Student: What chemical problem does this site on the DUF3781 domain-containing protein from Lactobacillaceae pose?

Tutor: It mixes greasy side chains with charged and polar ones across helices, strands and loops. A binder has to cover the greasy parts without stranding polar groups away from water. All structures and binding effects here are computed, not measured.

Student: The target sequence is MMKGEKMGDNIDQTRLSIKNDLLATVCYTSLVYQRVNKKLATQFSELEIEKLVQAVINNADSIVLTGKNYYVDDYQRQISLTINAGNHRLITANQL

The starting minibinder, our first baseline, is MSEFEKKVKKILKESKDENEAFIKILSIAVPSGKKEDIKIGIRNLMKYSRNKSPEARQVGLKLGIIMGIIEQGVDKKIYINALKSLIKSLT

The two are predicted to dock like this:
């Protein structure tokens, strides 16, 4: 096991690497836009939802892998995204 | 702190209720056409809304989504229309 200094640096670099990967690769099924609007009680277009997703990932306060999914939390917006870690499909969004 | 942000903070302090705060700030920010003033208004309203009624928190949520749209470089016409629709829903 690496020393705490190296472990801390690796964790920071790993988090940044995951964030950048998600920004580049997050993808959408045709039904997820309706799901996001339903969960957030909003009526945004597909383009607006995709821009929101980019903004949330870019501003994320935490990205945590739990089970099969990344949970990407933006505390300023009070939104959490659930993104499948294997294929980077957006699964859902929730209000925090 | 800019003069616009000072005006925003004064409105937040003096508004009689949450709807008045939202309407007054958005009604000076949106017609300005200035992206930075619009962002200042939205950011202040998002922070303001967090410890308010569930209805106000929902407005804050919608403003956060619109802020994300603005930050990602969406055409001005799109985010101005979204803000106008939000203002209409408050009146």
């Amino acid at each position: 096991m690496m020393k705490g200094e190296k472990m801390g640096d690796n964790i920071d670099q790993t988090r940044l690497s995951i964030k950048n990967d998600l920004l580049a690769t997050v993808c959408y099924t045709s039904l997820v836009y309706q799901r996001v609007n339903k969960k957030l009680a909003t009526q945004f277009s597909e383009l607006e939802i995709e821009k929101l997703v980019q903004a949330v990932i870019n501003n994320a306060d935490s990205i945590v892998l739990t089970g099969k999914n990344y949970y990407v939390d933006d505390y300023q917006r009070q939104i959490s995204l659930t993104i499948n870690a294997g294929n980077h499909r957006l699964i859902t969004a929730n209000q925090l | 702190m800019s003069e616009f942000e000072k005006k925003v903070k004064k409105i937040l302090k003096e508004s009689k209720d949450e709807n008045e705060a939202f309407i007054k700030i958005l009604s000076i920010a949106v017609p300005s056409g200035k992206k930075e003033d619009i962002k200042i208004g939205i950011r202040n309203l998002m922070k303001y809304s967090r410890n308010k009624s569930p209805e106000a928190r929902q407005v804050g949520l919608k403003l956060g989504i619109i802020m994300g749209i603005i930050e990602q470089g969406v055409d001005k016409k799109i985010y101005i229309n979204a803000l106008k629709s939000l203002i209409k829903s408050l009146t």

Trial 1 is L61->Y. The binder's L61, in helix 4, rests against target L40, I79 and Q95. Does this mutation compromise recognition of the target?

Tutor: Yes, predicted recognition suffers badly. Tyrosine touches target L40, F44 and I79, but the binder shifts, and its I66 and I69 lose F44. The larger ring probably cannot fit without displacing its neighbors.

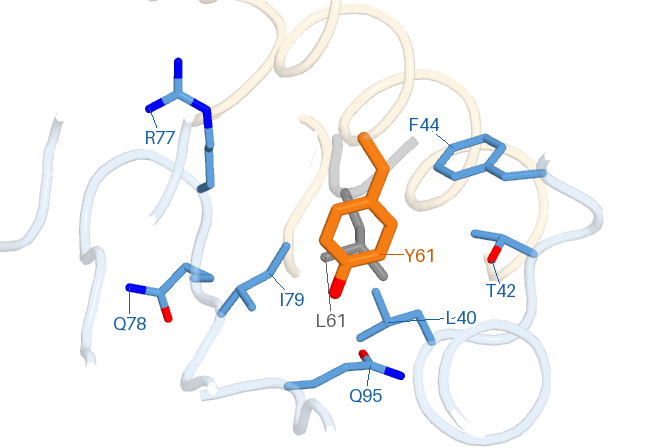
L61->Y near target L40, F44 and I79, with the old side chain gray, the new one orange and target residues blue. In every panel, a dashed line is a polar contact in that particular model; the description keeps to bonds found in a majority of the models.

Student: Trial 2 changes the same leucine, L61->V. Does the binder bind more or less avidly?

Tutor: Far less avidly, the prediction says, and no reliable pose emerges. Valine is greasy too, but may be too short to reach leucine's partners.

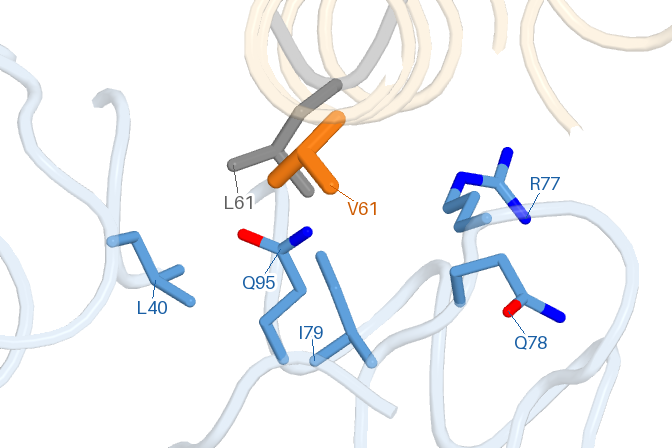
L61->V beside target L40, I79 and Q95.

Student: Trial 3 is I65->F. In helix 4, I65 lies against target F44 and L52. Does this variant bind more tightly than the baseline?

Tutor: No, it is predicted to bind much less tightly, with no dependable placement. The patch is hydrophobic, but a rigid ring may be the wrong shape.

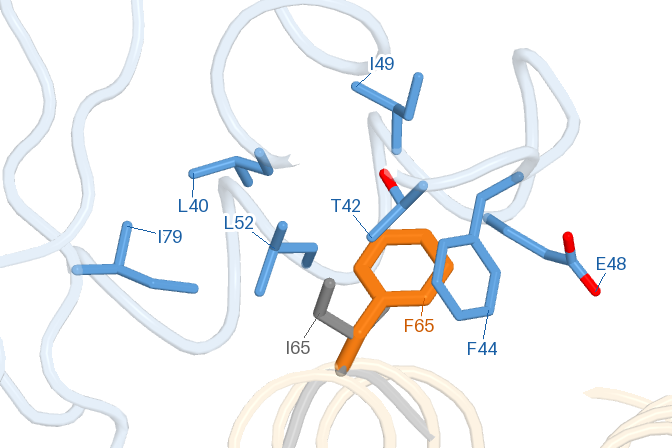
I65->F laid onto the earlier pose, near target F44 and L52.

Student: In trial 4, Q72->E changes a helix 4 glutamine that contacts target K51 and Q54. Does the binder become less sticky?

Tutor: No, it is predicted to become stickier, so this is the new baseline. E72 only grazes those residues. The pose shifts: binder Q58 trades backbone hydrogen bonds with target L40 and A41 for one with Q43, and settles against T42 and F44, while binder L61 leaves L40. A negative charge near K51 may help, but no salt bridge appears, so the cause is uncertain.

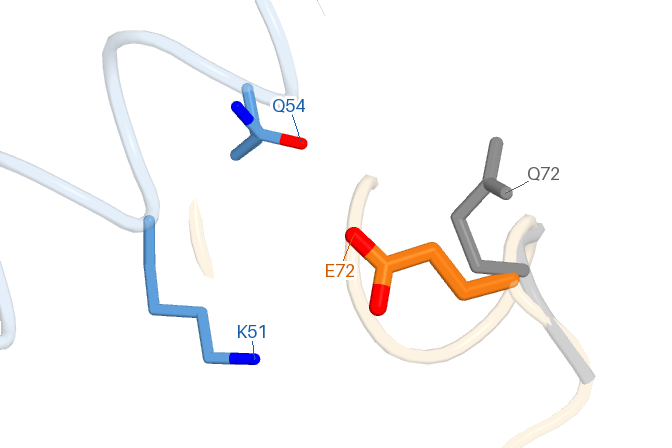
Q72->E near target K51 and Q54, with the old binder laid onto the new pose.

Student: Trial 5 is I65->H. The isoleucine now touches target F44, E48 and L52. Is recognition compromised?

Tutor: Yes, severely in the prediction, which finds no convincing pose. Histidine's polar ring probably suits this greasy spot in neither shape nor chemistry.

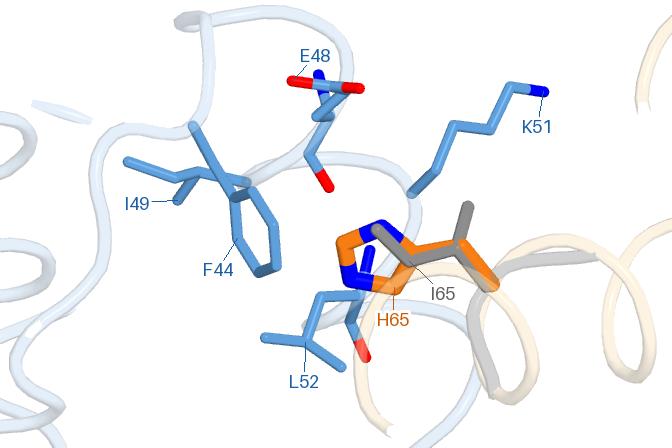
I65->H laid onto the earlier pose, near target F44, E48 and L52.

Student: Trial 6 is R57->H. This helix 4 arginine hydrogen-bonds to the backbone of target L40. Is binding more or less avid?

Tutor: Less avid, the model suggests. Histidine hardly reaches target L40 or Q95, and the bond is lost. Arginine's length seems to matter.

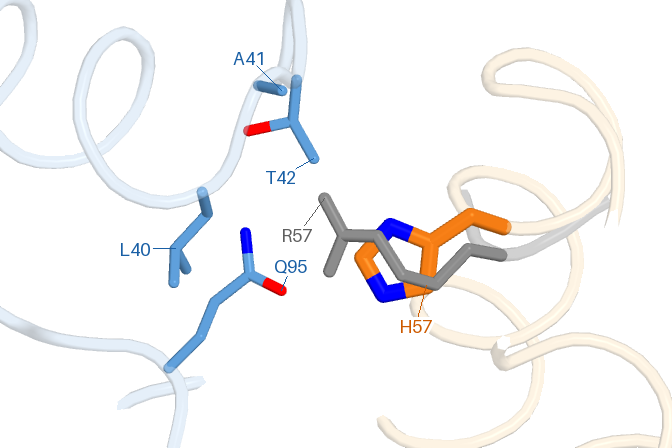
R57->H beside target L40 and Q95.

Student: Trial 7, I65->M, again replaces the isoleucine against target F44, E48 and L52. Does it bind more tightly than the baseline?

Tutor: No, far less tightly by prediction. Methionine keeps only F44. Binder R50 also loses its backbone bond to target Q76, and binder K62 its salt bridge to E48. With both rings failing too, isoleucine's compact, branched shape seems to count beyond its greasiness.

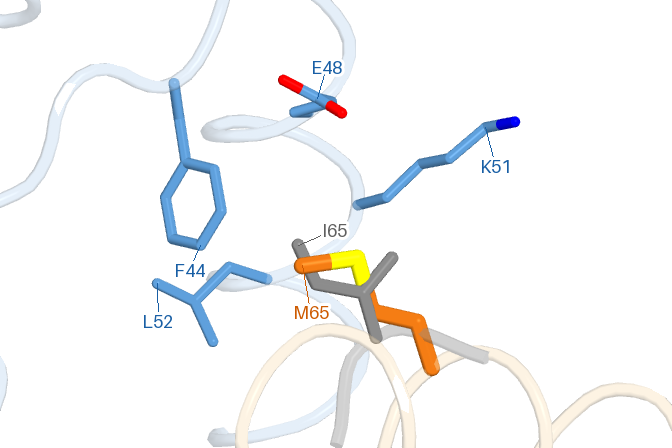
I65->M among target F44, E48 and L52.

Student: Trial 8 is R50->F, in helix 3. The arginine bonds to the backbone of target Q76 and leans on Q78. Does the binder become less sticky?

Tutor: No, predicted stickiness rises, and F50 joins E72 in the baseline. The ring lies against target R77 and Q78. Binder E71 gains a hydrogen bond to Q76, though K62 loses its salt bridge to E48. Long polar side chains offer carbon surfaces that a ring can cover, and removing a positive charge beside R77 may also help.

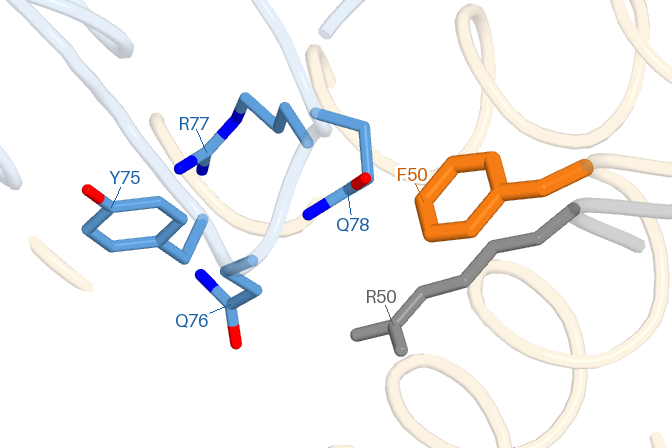
R50->F beside target Q76, R77 and Q78.

Student: Trial 9 is K62->R, at a helix 4 lysine resting on target F44. Does it compromise recognition?

Tutor: No, predicted recognition is about the same, so the baseline stands. Arginine keeps F44 and adds a salt bridge to target E48. Water competes for such surface pairs, which may explain the lack of benefit.

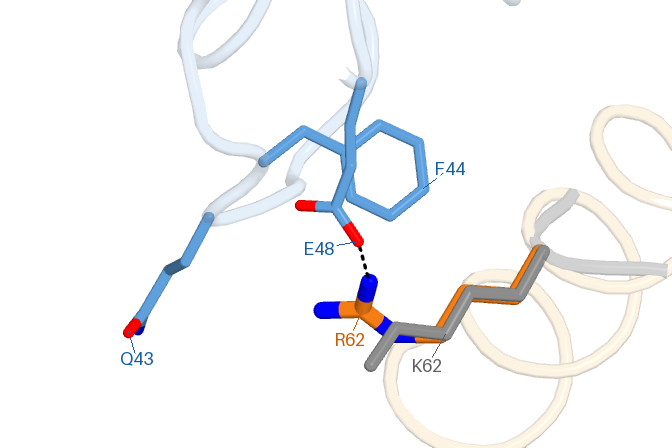
K62->R near target F44 and E48.

Student: Trial 10, F50->Y, alters the ring lying on target R77 and Q78. More or less avid?

Tutor: Apparently neither; computed binding looks unchanged, and F50 stays. Tyrosine keeps Q78 and bonds to the Q76 backbone, but gives up packing on R77, while other contacts come and go. Either ring seems to serve.

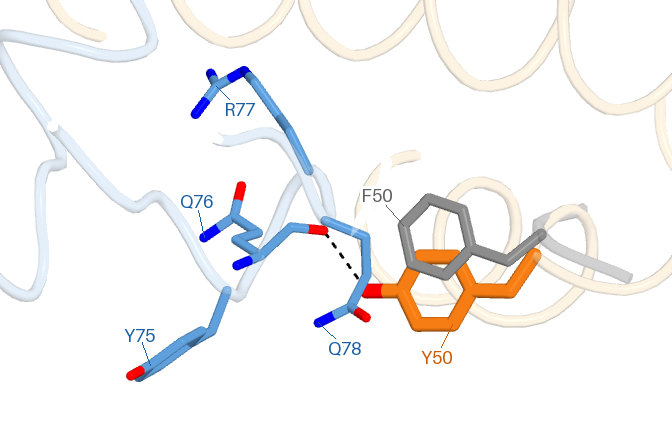
F50->Y beside target Q76, R77 and Q78.

Student: Trial 11 is D75->P, in a binder loop with no lasting target contact. Is binding tighter than the baseline's?

Tutor: No, it is predicted to be about as tight. Proline makes no steady contact either, and the loop presumably tolerates its stiffness.

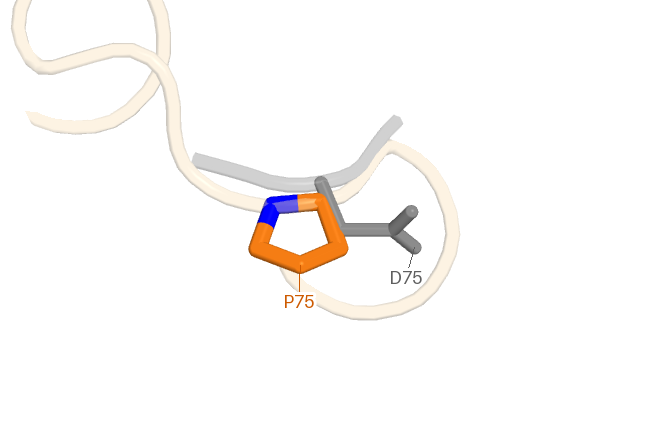
D75->P, with no target residue close enough to draw.

Student: Trial 12 is I25->V, in helix 2, also without steady target contact. Does the binder become less sticky?

Tutor: No, about equally sticky in the model. Valine stays clear of the target too. Some contacts rearrange elsewhere, to no net effect.

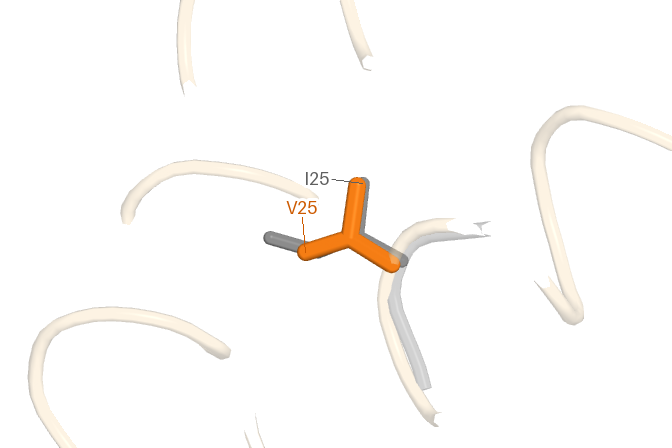
I25->V, with no target residue near enough to show.

Student: Trial 13 repeats L61->V on the present baseline, where the leucine sits against target F44. Is recognition compromised?

Tutor: Yes, predicted recognition again falls steeply, with no trustworthy pose. Leucine's partners have changed, yet its reach still seems necessary.

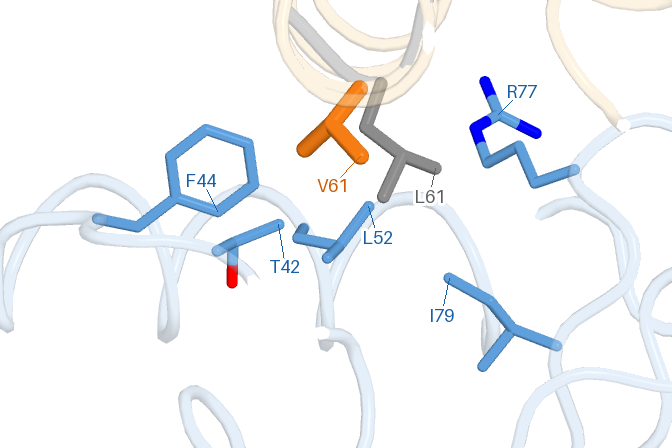
L61->V laid onto the earlier pose, near target F44 and I79.

Student: Trial 14 is Q58->E. In helix 4, Q58 contacts target T42 and F44 and bonds to the Q43 backbone. More or less avid?

Tutor: Neither, the prediction suggests. Glutamate keeps the packing but loses the bond, which therefore seems dispensable.

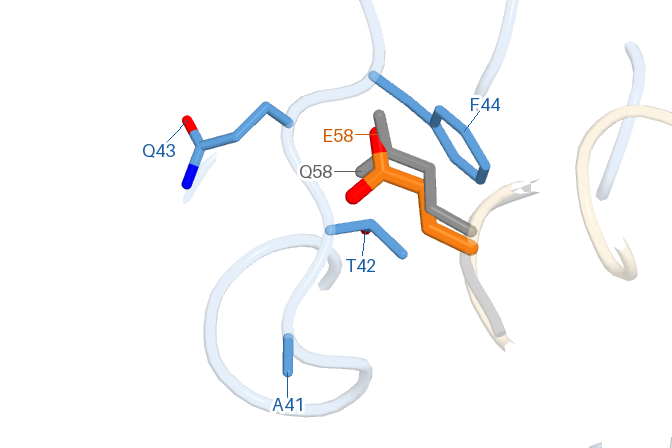
Q58->E beside target T42, Q43 and F44.

Student: Trial 15 is M67->I, at a helix 4 residue that only brushes target Q76 and R77. Does it bind more tightly?

Tutor: No, modelled binding holds about level. Isoleucine is just as peripheral. Binder E71 loses its bonds to Q76 and R77 at no clear cost, perhaps offset by binder M46 meeting R77.

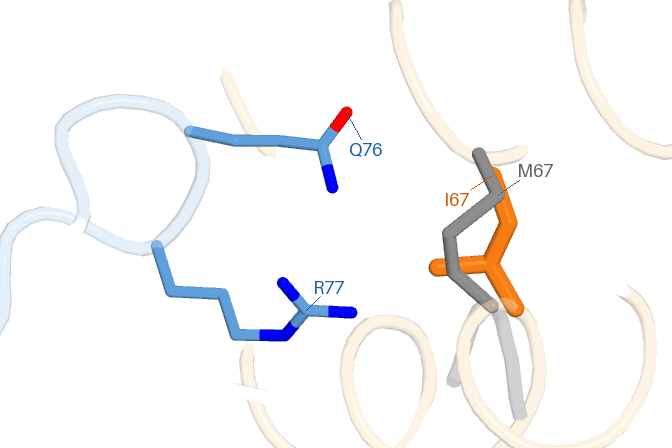
M67->I near target Q76 and R77.

Student: Trial 16 is E71->Q. This helix 4 glutamate hydrogen-bonds to target Q76 and forms a salt bridge with R77. Does the binder become less sticky?

Tutor: No, it is expected to be about equally sticky. Glutamine scarcely touches R77, and binder M46 again moves against that arginine. The salt bridge appears optional.

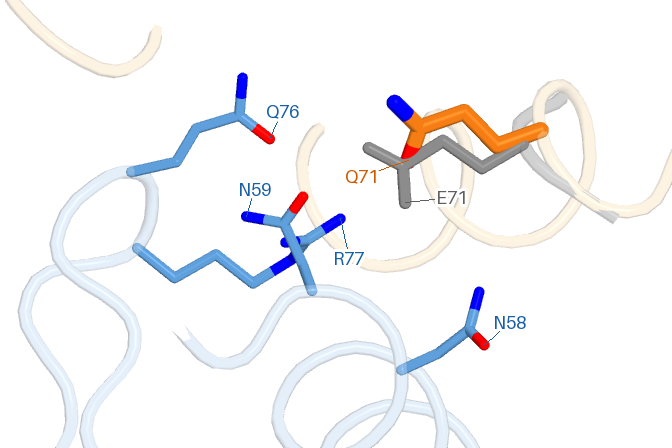
E71->Q near target Q76 and R77.

Student: Trial 17, E71->L, replaces the same partner of target Q76 and R77. Does it compromise recognition?

Tutor: Yes, predicted recognition weakens. Leucine finds no steady contact. Since glutamine also gives up the bonds without harm, the likelier trouble is a greasy group in polar surroundings.

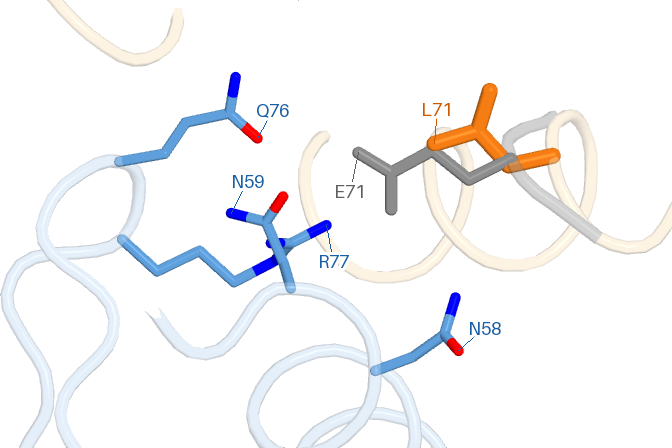
E71->L near target Q76 and R77.

Student: Trial 18 changes that glutamate with E71->Y. More or less avid?

Tutor: Less avid, by prediction. Tyrosine lies against target N58 instead of bonding to Q76 and R77. Taken together, these variants suggest that a flexible polar side chain belongs here.

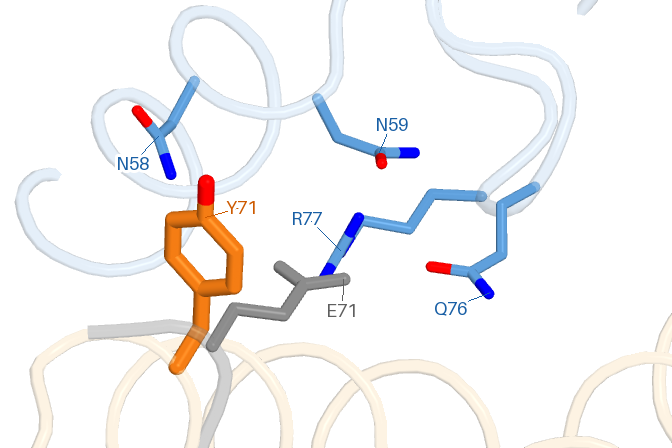
E71->Y among target N58, Q76 and R77.

Student: Trial 19 is Q58->L, replacing the glutamine that touches target T42 and F44 and bonds to Q43. Does it bind more tightly than the baseline?

Tutor: No, predicted binding is about the same. Leucine keeps T42 and F44 without the bond, as glutamate does. Covering that surface may matter more than polarity.

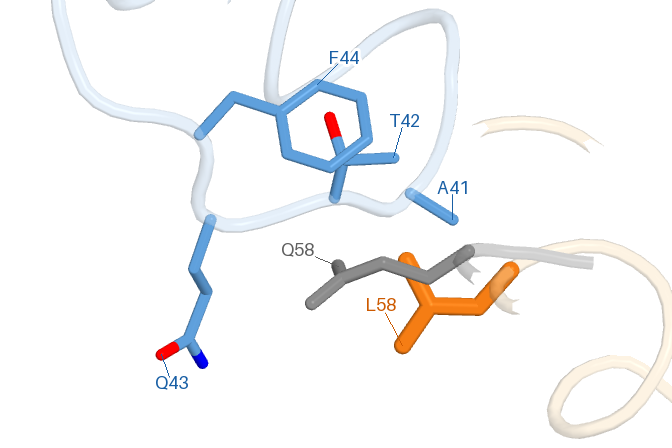
Q58->L beside target T42, Q43 and F44.

Student: Which design comes out best?

Tutor: The one carrying Q72->E and R50->F, predicted to bind far better than the start, with a confidently modelled interface.

Its sequence is MSEFEKKVKKILKESKDENEAFIKILSIAVPSGKKEDIKIGIRNLMKYSFNKSPEARQVGLKLGIIMGIIEEGVDKKIYINALKSLIKSLT

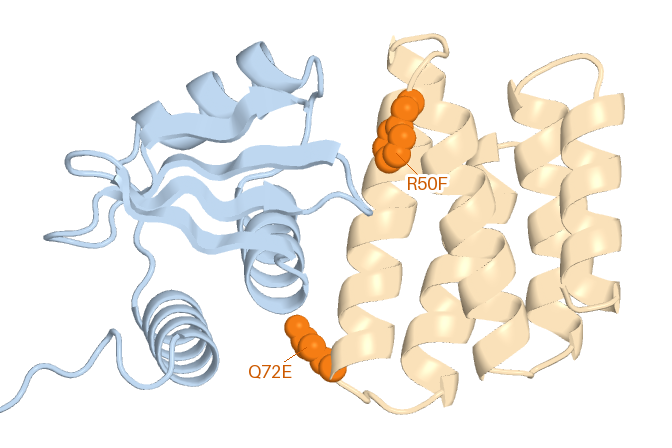
The final complex, with the target pale blue, the binder pale orange and the changed side chains as orange spheres.

Student: So what does this target want from a binder?

Tutor: The predictions favor closely fitted aliphatic side chains on helix 4: leucine at 61 against target F44, and isoleucine at 65 against E48, K51 and L52. Around them, they favor an aromatic ring at 50 beside target Q78, a long arginine at 57, which ends up bonded to target Q95, and glutamate over glutamine at 72. Position 71 prefers glutamate or glutamine near target Q76 and R77. Binder positions 58 and 62 accept the alternatives tried, as do the outlying 25, 67 and 75.

They argue against shortening or enlarging L61, replacing I65 with a ring or methionine, putting histidine at 57, and placing leucine or tyrosine at 71. Here, shape seems to count for more than an extra hydrogen bond or salt bridge.